# Reading a nanobody interface on an Alba-like domain, change by change

The surface in question is a mixed patch: one strand, S16 to A21, runs through the middle, with helix residues Y3, T6, A7 and H10 on one side and A25, S28 and L29 close by. Further along sit H14, the strand residues V45 and K46, and M69. It is part greasy and part polar, with exposed strand backbone that a binder loop can pair with. The target is the Alba-like domain-containing protein from *Auxenochlorella protothecoides*, and the binder is a nanobody.

Everything here, structures and binding effects alike, is computed; the effects are plausible, but nobody has measured them.

Target sequence: MTYLSTAKRHLQQHGSVHITALGTALSSLVTLSEVLKNSKLVDEVKLTTCLEHFKDEFSDRQKPKMDIMLTKSAAFDKIMAEEAKKQNDHAGVHGVQVHFPSE

Starting nanobody: QVQLVESGGGLVQAGGSLRLSCAASGRISSNYLMGWFRQAPGKERESVAAINWDGSWTHYADSVKGRFTISRDNSKNTVYLQMNSLKPEDTAVYYCAANAAIEIGSPPPTDYWGQGTQVTVSS

Co-folded model of the target and the binder:
């Protein structure tokens, strides 16, 4: 399961998603958050950065850390319903949409 | 390991109030979002309210906005849900949850759930 699909599930189930990354993973967090924003699925609530301290038996180091909190946009449910319809149309069997928008 | 224990549920008349508590045992990382969910008989579990580590961000389901308030006391490792103006449709088992951040480059994190506390609102 991709981070994008995982983030969409968290948004659907919880209304929000919290994403964090350390070190070299920061670029992946930026990409994921921008994909979600450009898809109009989310609004950004908060973004923080810090240096997180790591100590092991060999070293005492700092790594950059980024946290982002995203919440469902007003359009999220509509967009997700349209994605589900496209998936059903690709399968070629679904003729009637029987669920309605949440909220 | 973290255990979440809900308390404060019970039977209450419509229009009344209850305060739910969720005590966490063990360490909860600041990367967790704490929240309340509920499940009424025959319905799917739904999100009710959520709060981040420092309390600076909260989110509520539309059905409870203005009536319910989530708060957090990190010194006691406890999350609260103040439920006012209760309605019969608020009847459900209420679950406390600690939902882990999606940590890129790490294995999928574990969510923690309490056992639930029954809230019954009579008309």
């Amino acid at each position: 399961m991709t981070y994008l699909s995982t983030a969409k599930r968290h948004l659907q189930q919880h209304g929000s998603v919290h994403i964090t990354a350390l070190g070299t993973a920061l670029s992946s967090l930026v990409t994921l958050s921008e994909v979600l924003k450009n898809s109009k699925l989310v609004d950004e609530v908060k973004l923080t950065t810090c240096l997180e301290h790591f100590k092991d038996e060999f070293s005492d180091r700092q790594k950059p850390k980024m946290d982002i909190m995203l919440t469902k946009s007003a359009a999220f449910d509509k967009i997700m319903a349209e994605e589900a319809k496209k998936q059903n149309d690709h399968a070629g069997v679904h003729g009637v949409q029987v669920h309605f928008p949440s909220e | 390991q973290v255990q979440l224990v809900e308390s404060g549920g019970g039977l209450v008349q419509a229009g009344g109030s209850l305060r739910l508590s969720c005590a966490a045992s063990g360490r909860i990382s600041s990367n967790y979002l704490m929240g309340w969910f509920r499940q009424a008989p025959g319905k799917e579990r739904e999100s009710v309210a959520a709060i981040n580590w420092d309390g600076s961000w909260t989110h509520y389901a539309d059905s409870v906005k203005g009536r319910f308030t989530i708060s957090r006391d990190n010194s006691k490792n406890t999350v609260y849900l103040q439920m006012n103006s209760l309605k019969p449709e608020d009847t459900a088992v209420y679950y406390c949850a600690a939902n882990a951040a999606i940590e890129i480059g790490s294995p999928p994190p574990t969510d923690y759930w309490g056992q639930g506390t029954q809230v019954t609102v009579s008309s």

Numbering is sequential along each chain, so nanobody positions won't match the usual antibody schemes.

In the starting model, CDR3 does most of the work. Binder I102 sits among target Y3, T6, A7, H10, V17 and I19, while I104 reaches Y3, I19, A25, S28 and L29. The backbones of both pair with the target strand, I102 with H18 and T20, I104 with T20. Around them, N99 rests on H14, A101 on H18 and E103 on T20, and the backbone of G105 hydrogen-bonds to Y3. CDR2 adds W57, against S16, V45 and M69, and S56, hydrogen-bonded to K46. CDR1 adds N31, near H18 and K65, and L33, near M69.

Each trial below is compared with the incumbent, the best design so far. At the outset that is the starting nanobody.

## Trial 1: I102H, E103P, S106F

All three changes are in CDR3. I102 fills the greasy pocket and pairs with the strand, E103 lies on T20, and S106 only grazes Y3.

Binder likely much looser than the incumbent, according to the model. The incumbent stays.

The prediction doesn't settle on a trustworthy placement for the new loop, so no new contacts can be read. One plausible factor is that histidine is more polar than isoleucine and suits a greasy pocket less well, but three changes came together and none can be singled out.

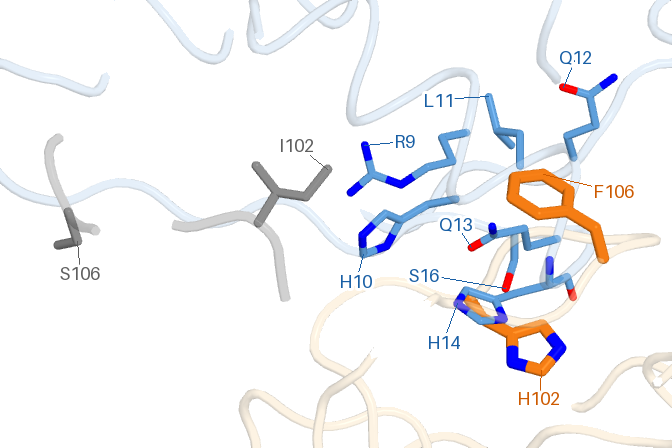
I102H and S106F in CDR3, the variant laid onto the earlier design's pose, with target residues R9 to H14 and S16 drawn; old side chains are gray, new ones orange and target residues blue. Here and below, any dashes link polar atoms that lie close in one sampled model; the text goes by what most predictions agree on, which may be fewer bonds.

## Trial 2: N99I

N99 is near the start of CDR3, where its polar side chain rests on target H14.

Relative to the incumbent, N99I seems to favor complex formation with the target, as modelled. It is carried forward, so I99 is part of every design from here on.

I99 touches the same residue, H14. The likely gain is in the quality of the contact: isoleucine is greasier than asparagine and gives up less by being buried against the histidine ring.

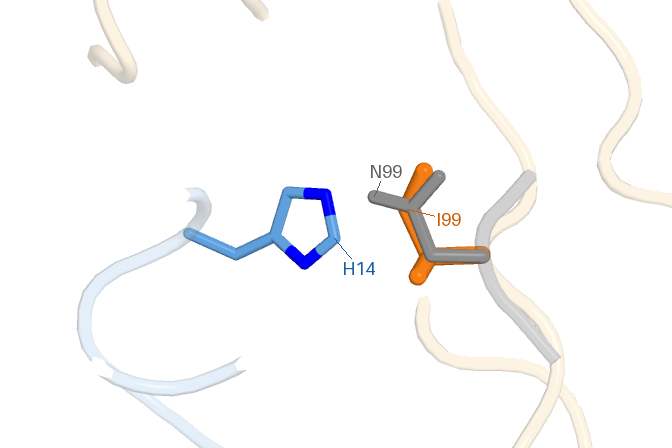
N99I beside target H14.

## Trial 3: N31G, L33F, S106T

Two changes fall in CDR1 and one in CDR3. In the incumbent, the backbone of N31 hydrogen-bonds to H18, L33 lightly touches S16 and M69, and S106 skims Y3.

Our calculations indicate that N31G, L33F and S106T together strongly disfavor complex formation with the target. The incumbent stays.

F33 actually gains ground, resting on H18 and M69, and T106 still only skims Y3. But G31 has no steady contact, W57 loses S16 and V45, and E103 loses T20. The losses around the new phenylalanine plausibly outweigh what it gains, though the trial can't say which change sets them off.

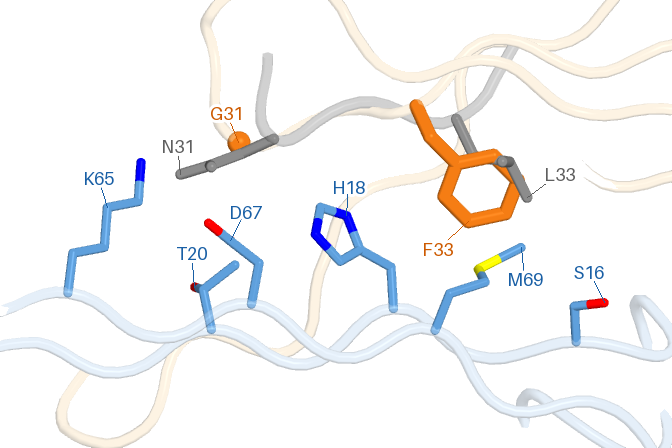
L33F and N31G in CDR1, with target S16, H18, T20, K65, D67 and M69.

## Trial 4: S30D, I102Y, I104V

S30, in CDR1, barely reaches H18. I102 and I104 are the two isoleucines buried in the target's greasy patch, both also paired with its strand.

The combination of S30D, I102Y and I104V is predicted to compromise affinity for the target severely. The incumbent stays.

No reliable arrangement emerges for any of the three new residues. Tyrosine is bulkier than isoleucine and carries a hydroxyl, which may fit badly at 102, but the shared blame can't be divided.

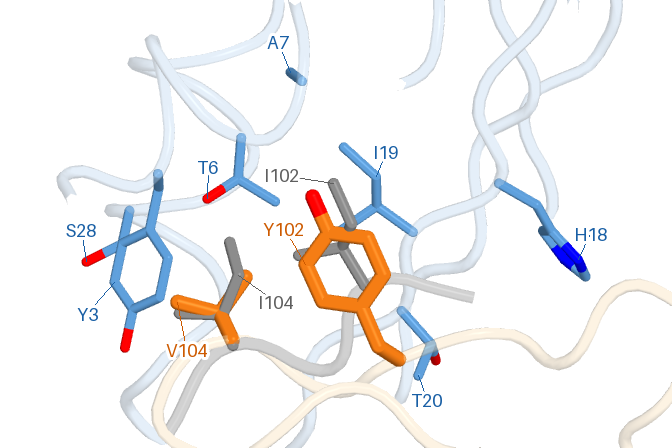
I102Y and I104V in CDR3, with target Y3, T6, A7, H18, I19, T20 and S28.

## Trial 5: S29D

S29 is in CDR1 and has no steady contact with the target.

Binder likely on par with the incumbent, by prediction. The incumbent stays.

D29 makes no steady contact either. A new negative charge that doesn't meet the target would be expected to matter little, and that fits.

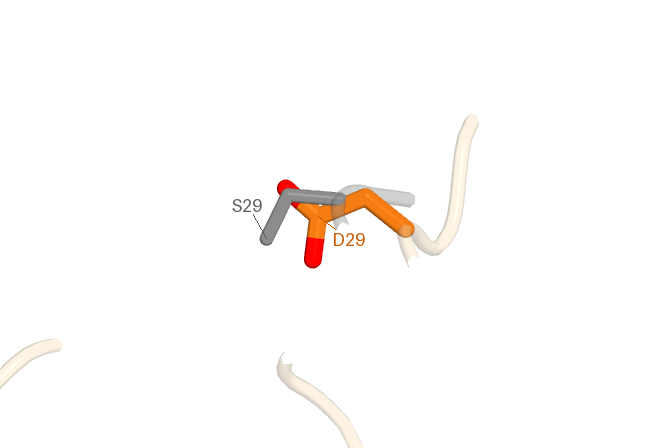
S29D in CDR1, with no target residue close enough to be drawn.

## Trial 6: W57Y

W57 is the large aromatic of CDR2, lying across S16, V45 and M69.

Relative to the incumbent, W57Y seems to leave complex formation with the target unaffected, at least in the model. The incumbent, with its tryptophan, stays.

Y57 keeps V45 and M69 and lets go of S16. Tyrosine is smaller but still a broad aromatic, which is probably enough to cover the two greasy residues.

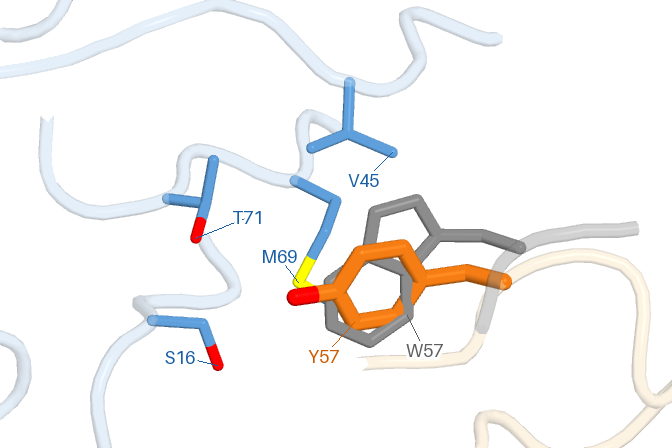
W57Y in CDR2, with target S16, V45, M69 and T71.

## Trial 7: N52R, I102F, E103G

N52, in CDR2, has no steady target contact. I102 holds the greasy pocket, and E103 lies on T20.

Our calculations indicate that N52R, I102F and E103G together strongly disfavor complex formation with the target. The incumbent stays.

This time the binder settles in a different pose. F102 sits against Y3, I19, A21, A25 and S28, losing T6, A7, H10 and V17, while the backbone of G103 now pairs with T20. R52 still touches nothing steadily. Phenylalanine is greasy enough for this surface, so its larger size may be part of the problem, but the shift can't be pinned on it alone.

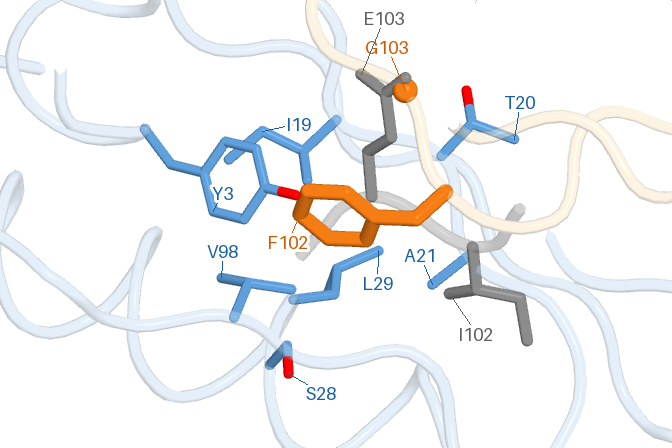
I102F and E103G, the old binder laid onto the new pose, with target Y3, I19, T20, A21, S28, L29 and V98.

## Trial 8: N52V, I102T, I104L

The same silent CDR2 position changes here, along with both buried isoleucines of CDR3.

The combination of N52V, I102T and I104L is predicted to compromise affinity for the target severely. The incumbent stays.

Again the model commits to no placement for the new residues. Threonine is smaller and more polar than isoleucine, so it probably fills the pocket at 102 less well; what I104L contributes is unknown.

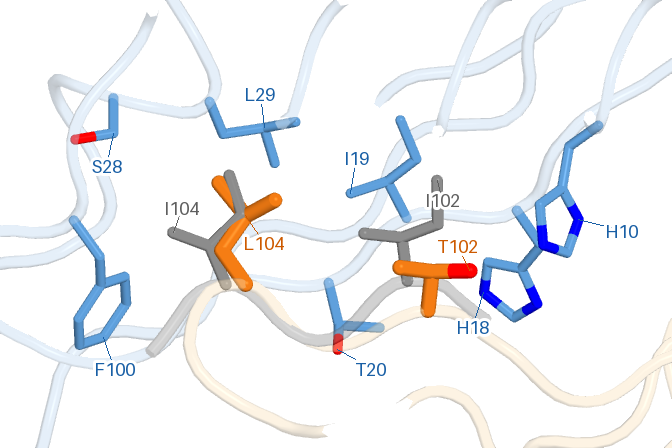
I104L and I102T in CDR3, with target H10, H18, I19, T20, S28, L29 and F100.

## Trial 9: A101T

A101 is a small CDR3 residue tucked against H18, right beside I102.

Binder likely looser than the incumbent, if the prediction holds. The incumbent stays.

On paper T101 looks like an upgrade: it hydrogen-bonds to H18 and touches H18, I19 and T20. The contacts don't explain the loss. It is a useful reminder that more contacts don't guarantee a better predicted binder.

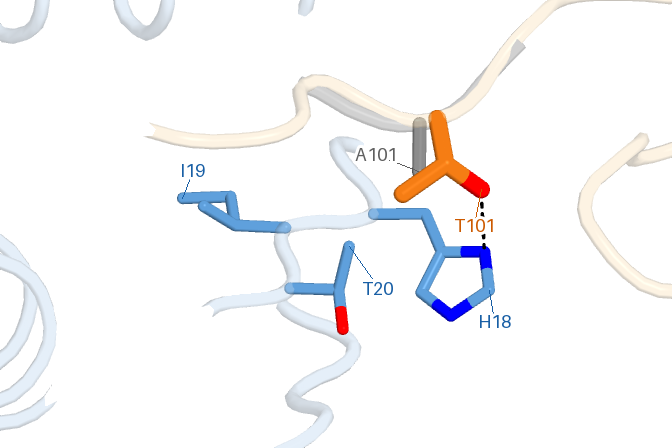
A101T in CDR3, with target H18, I19 and T20.

## Trial 10: L33M

L33, in CDR1, makes only light contact with S16 and M69.

Relative to the incumbent, L33M seems to leave complex formation with the target unaffected, in computed terms. The incumbent stays.

M33 lightly touches H14 and S16 instead. One flexible greasy side chain replaces another of similar size, and one weak contact replaces another.

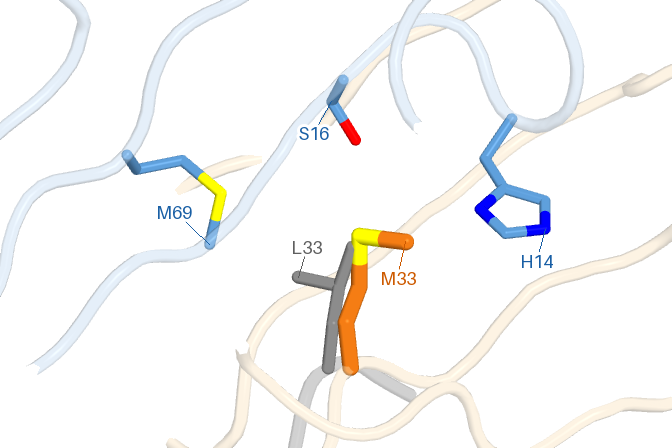
L33M in CDR1, with target H14, S16 and M69.

## Trial 11: S56N, I102Q, E103L

S56, in CDR2, hydrogen-bonds to K46. I102 is in its pocket, and E103 is on T20.

Our calculations indicate that S56N, I102Q and E103L together strongly disfavor complex formation with the target. The incumbent stays.

No dependable pose comes out, so the fate of each contact is unknown. Glutamine's polar amide is a poor match for a greasy pocket, which may contribute, alongside whatever the other two changes do.

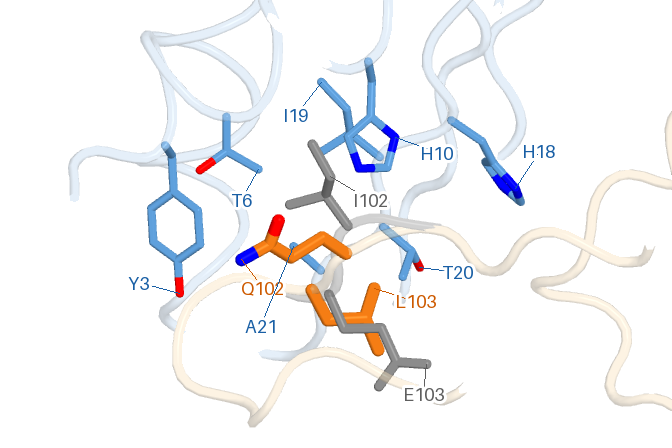
I102Q and E103L in CDR3, the variant laid onto the earlier design's pose, with target Y3, T6, H10, H18, I19, T20 and A21.

## Trial 12: L33M, D54N, G105S

L33M returns with company. D54, in CDR2, comes lightly near K46, and the backbone of G105, in CDR3, hydrogen-bonds to Y3.

The combination of L33M, D54N and G105S is predicted to compromise affinity for the target. The incumbent stays.

M33 behaves as it did alone, and alone it is neutral, so suspicion falls on the other two. S105 keeps the backbone bond to Y3, whereas N54 loses its steady contact. Asparagine lacks aspartate's negative charge, which plausibly suits the positive K46, but D54N and G105S aren't separated here.

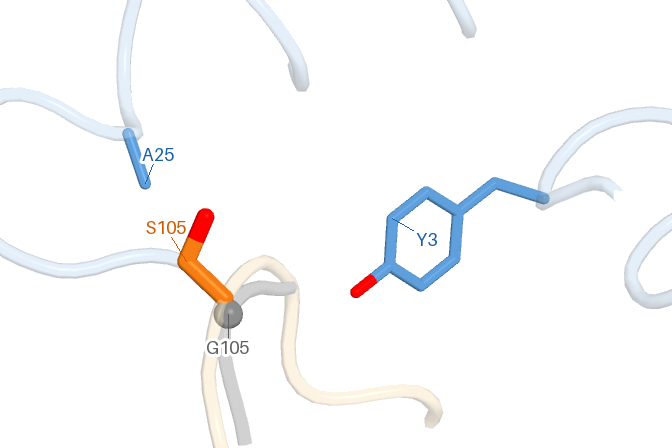
G105S in CDR3, with target Y3 and A25.

## Trial 13: N31G, A101S, E103V

N31 offers its backbone to H18, A101 sits against H18, and E103 lies on T20.

Binder likely looser than the incumbent, on the computed evidence. The incumbent stays.

Most contacts survive. G31 keeps the backbone bond to H18, S101 stays on H18, and I104 even picks up A21. V103, however, only grazes Y3 and T20. That weaker contact might account for some of the loss, but the contacts don't settle the matter.

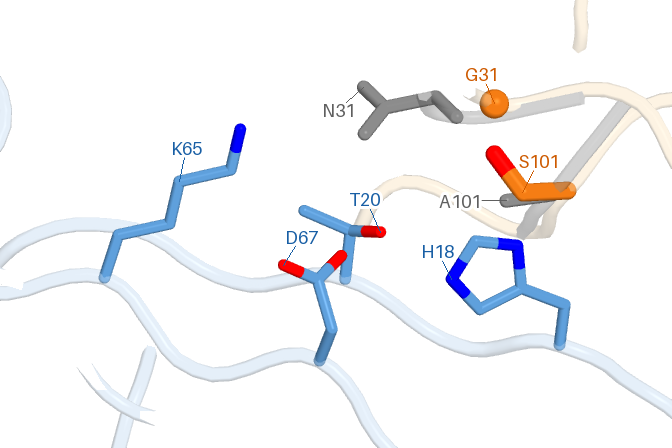
N31G and A101S, with target H18, T20, K65 and D67.

## Trial 14: I99Y, A101S, E103T

I99 rests on H14, A101 on H18 and E103 on T20. All three are in CDR3.

Relative to the incumbent, I99Y, A101S and E103T together seem to strongly disfavor complex formation with the target, as predicted. The incumbent stays.

The model gives no reliable placement for the altered loop. Tyrosine is much larger than isoleucine and may not fit against H14 without disturbing its neighbors, but that is a guess about one change in three.

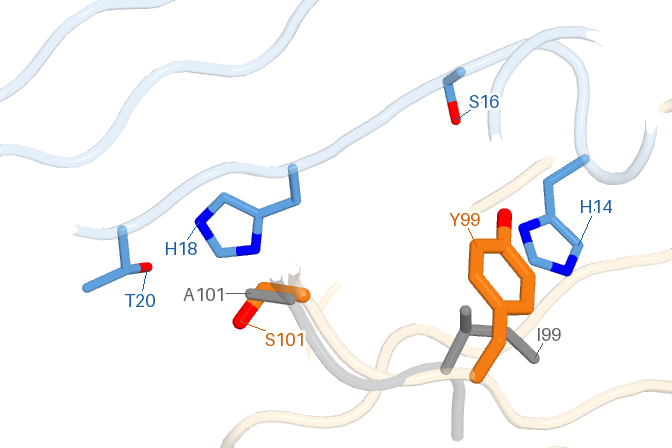
A101S and I99Y in CDR3, with target H14, S16, H18 and T20.

## Trial 15: S56L, D54Y, I104V

Two CDR2 residues near K46 change, D54 in light contact and S56 hydrogen-bonded, plus I104 in CDR3.

Our calculations indicate that S56L, D54Y and I104V together disfavor complex formation with the target. The incumbent stays.

Y54 has no steady contact, and L56 only brushes K46. V104 keeps its backbone pairing with T20 and its hold on Y3, A25 and L29, gains A21, and loses I19 and S28. Swapping polar or charged groups for greasier ones beside a lysine probably hurts, and valine's smaller size may add to it.

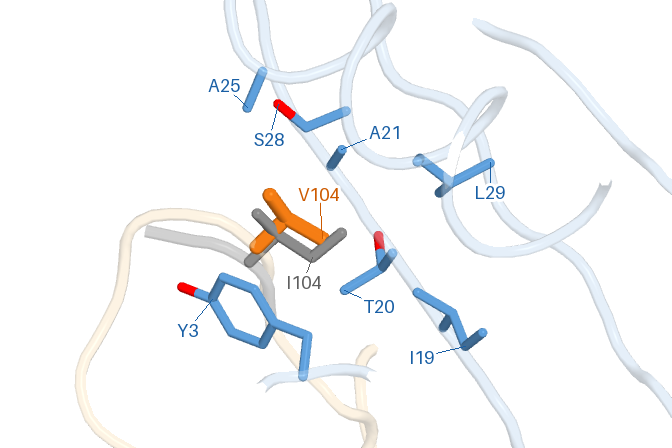
I104V in CDR3, with target Y3, I19, T20, A21, A25, S28 and L29.

## Trial 16: Y32H

Y32 is in CDR1, with no steady contact to the target.

Y32H is predicted to spare affinity for the target. The incumbent stays.

H32 doesn't touch the target steadily either, so a flat result is unsurprising.

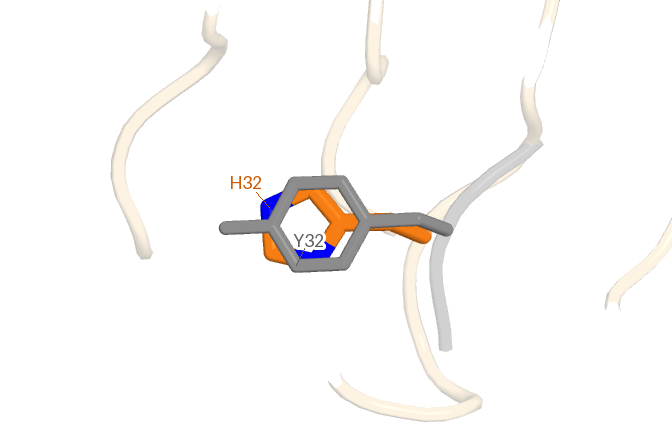
Y32H in CDR1, with no target residue close enough to be drawn.

## Trial 17: S29D, L33Y, W53Y

S29D comes back, joined by L33Y in CDR1 and W53Y in CDR2. L33 has its light contacts with S16 and M69; S29 and W53 have none that are steady.

Binder likely tighter than the incumbent, by prediction. All three changes are carried forward.

The side chain of Y33 hydrogen-bonds to the backbone of S16, and its ring rests on H18 and M69. W57 also gains K46, while E103 loses T20. Tyrosine can be greasy and polar at once, which suits this mixed spot. S29D is neutral alone, and neither D29 nor Y53 makes steady contact, so Y33 is the likeliest contributor, but no trial isolates it from W53Y.

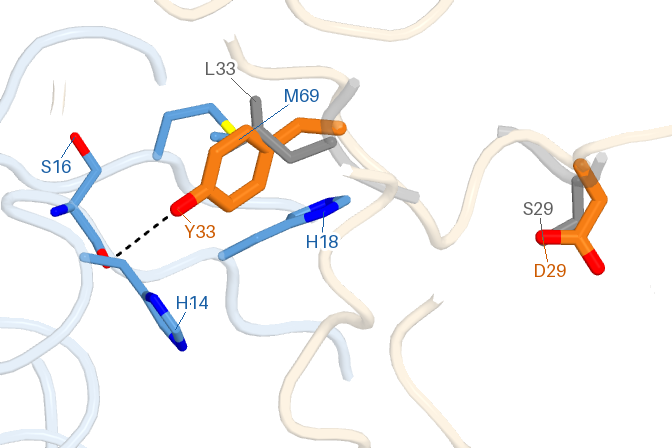
L33Y and S29D in CDR1, with target H14, S16, H18 and M69.

## The best design

This last incumbent is the best overall. It carries N99I, S29D, L33Y and W53Y, and is predicted to bind far better than the starting nanobody.

Final nanobody: QVQLVESGGGLVQAGGSLRLSCAASGRIDSNYYMGWFRQAPGKERESVAAINYDGSWTHYADSVKGRFTISRDNSKNTVYLQMNSLKPEDTAVYYCAAIAAIEIGSPPPTDYWGQGTQVTVSS

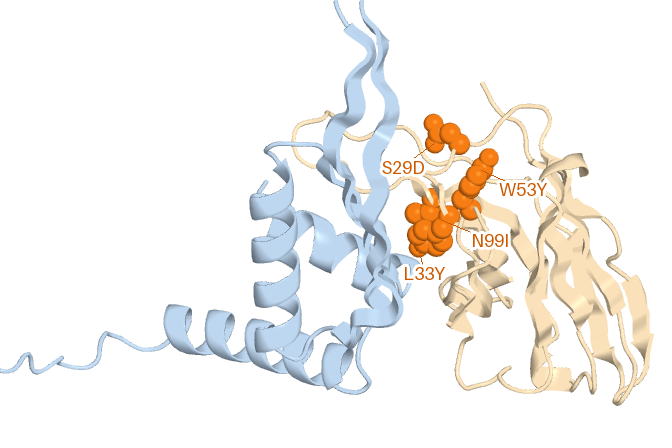
The whole final complex, target pale blue and nanobody pale orange, with the side chains that differ from the start shown as orange spheres.

## What this target wants from a binder

The predictions favor a CDR3 built around two isoleucines. Keep I102 in the pocket formed by Y3, T6, A7, H10, V17 and I19. Histidine, tyrosine, phenylalanine, threonine and glutamine all appear there in strongly losing combinations; none was tried alone, but the pattern is consistent. Keep I104 too, with milder confidence, since valine and leucine were only seen in losing company. Both residues also pair their backbones with the target strand.

Facing H14, position 99 favors a compact greasy side chain: isoleucine beats asparagine on its own, while tyrosine appears only in a losing trio. At 101, against H18, stay small with alanine. Threonine alone is predicted to be worse despite extra contacts, and serine is only seen in losing combinations. E103 is best left alone for now, although its contact with T20 is absent from the final design, so its role is unclear.

At 33, the predictions lean toward tyrosine, which can bond to the S16 backbone and cover H18 and M69. Methionine is merely neutral, and phenylalanine loses in a combination that also disturbs its neighbors. Position 57 wants a broad aromatic over V45 and M69, and tryptophan and tyrosine look equivalent. Near K46, keeping D54 and S56 is the cautious choice, since every combination that alters them loses.

Positions 29 and 32 don't steadily touch the target and tolerate the single changes tried, so they are poor places to look for large gains. Above all, avoid polar or oversized replacements in the I102 pocket, and don't judge a change by its number of contacts alone.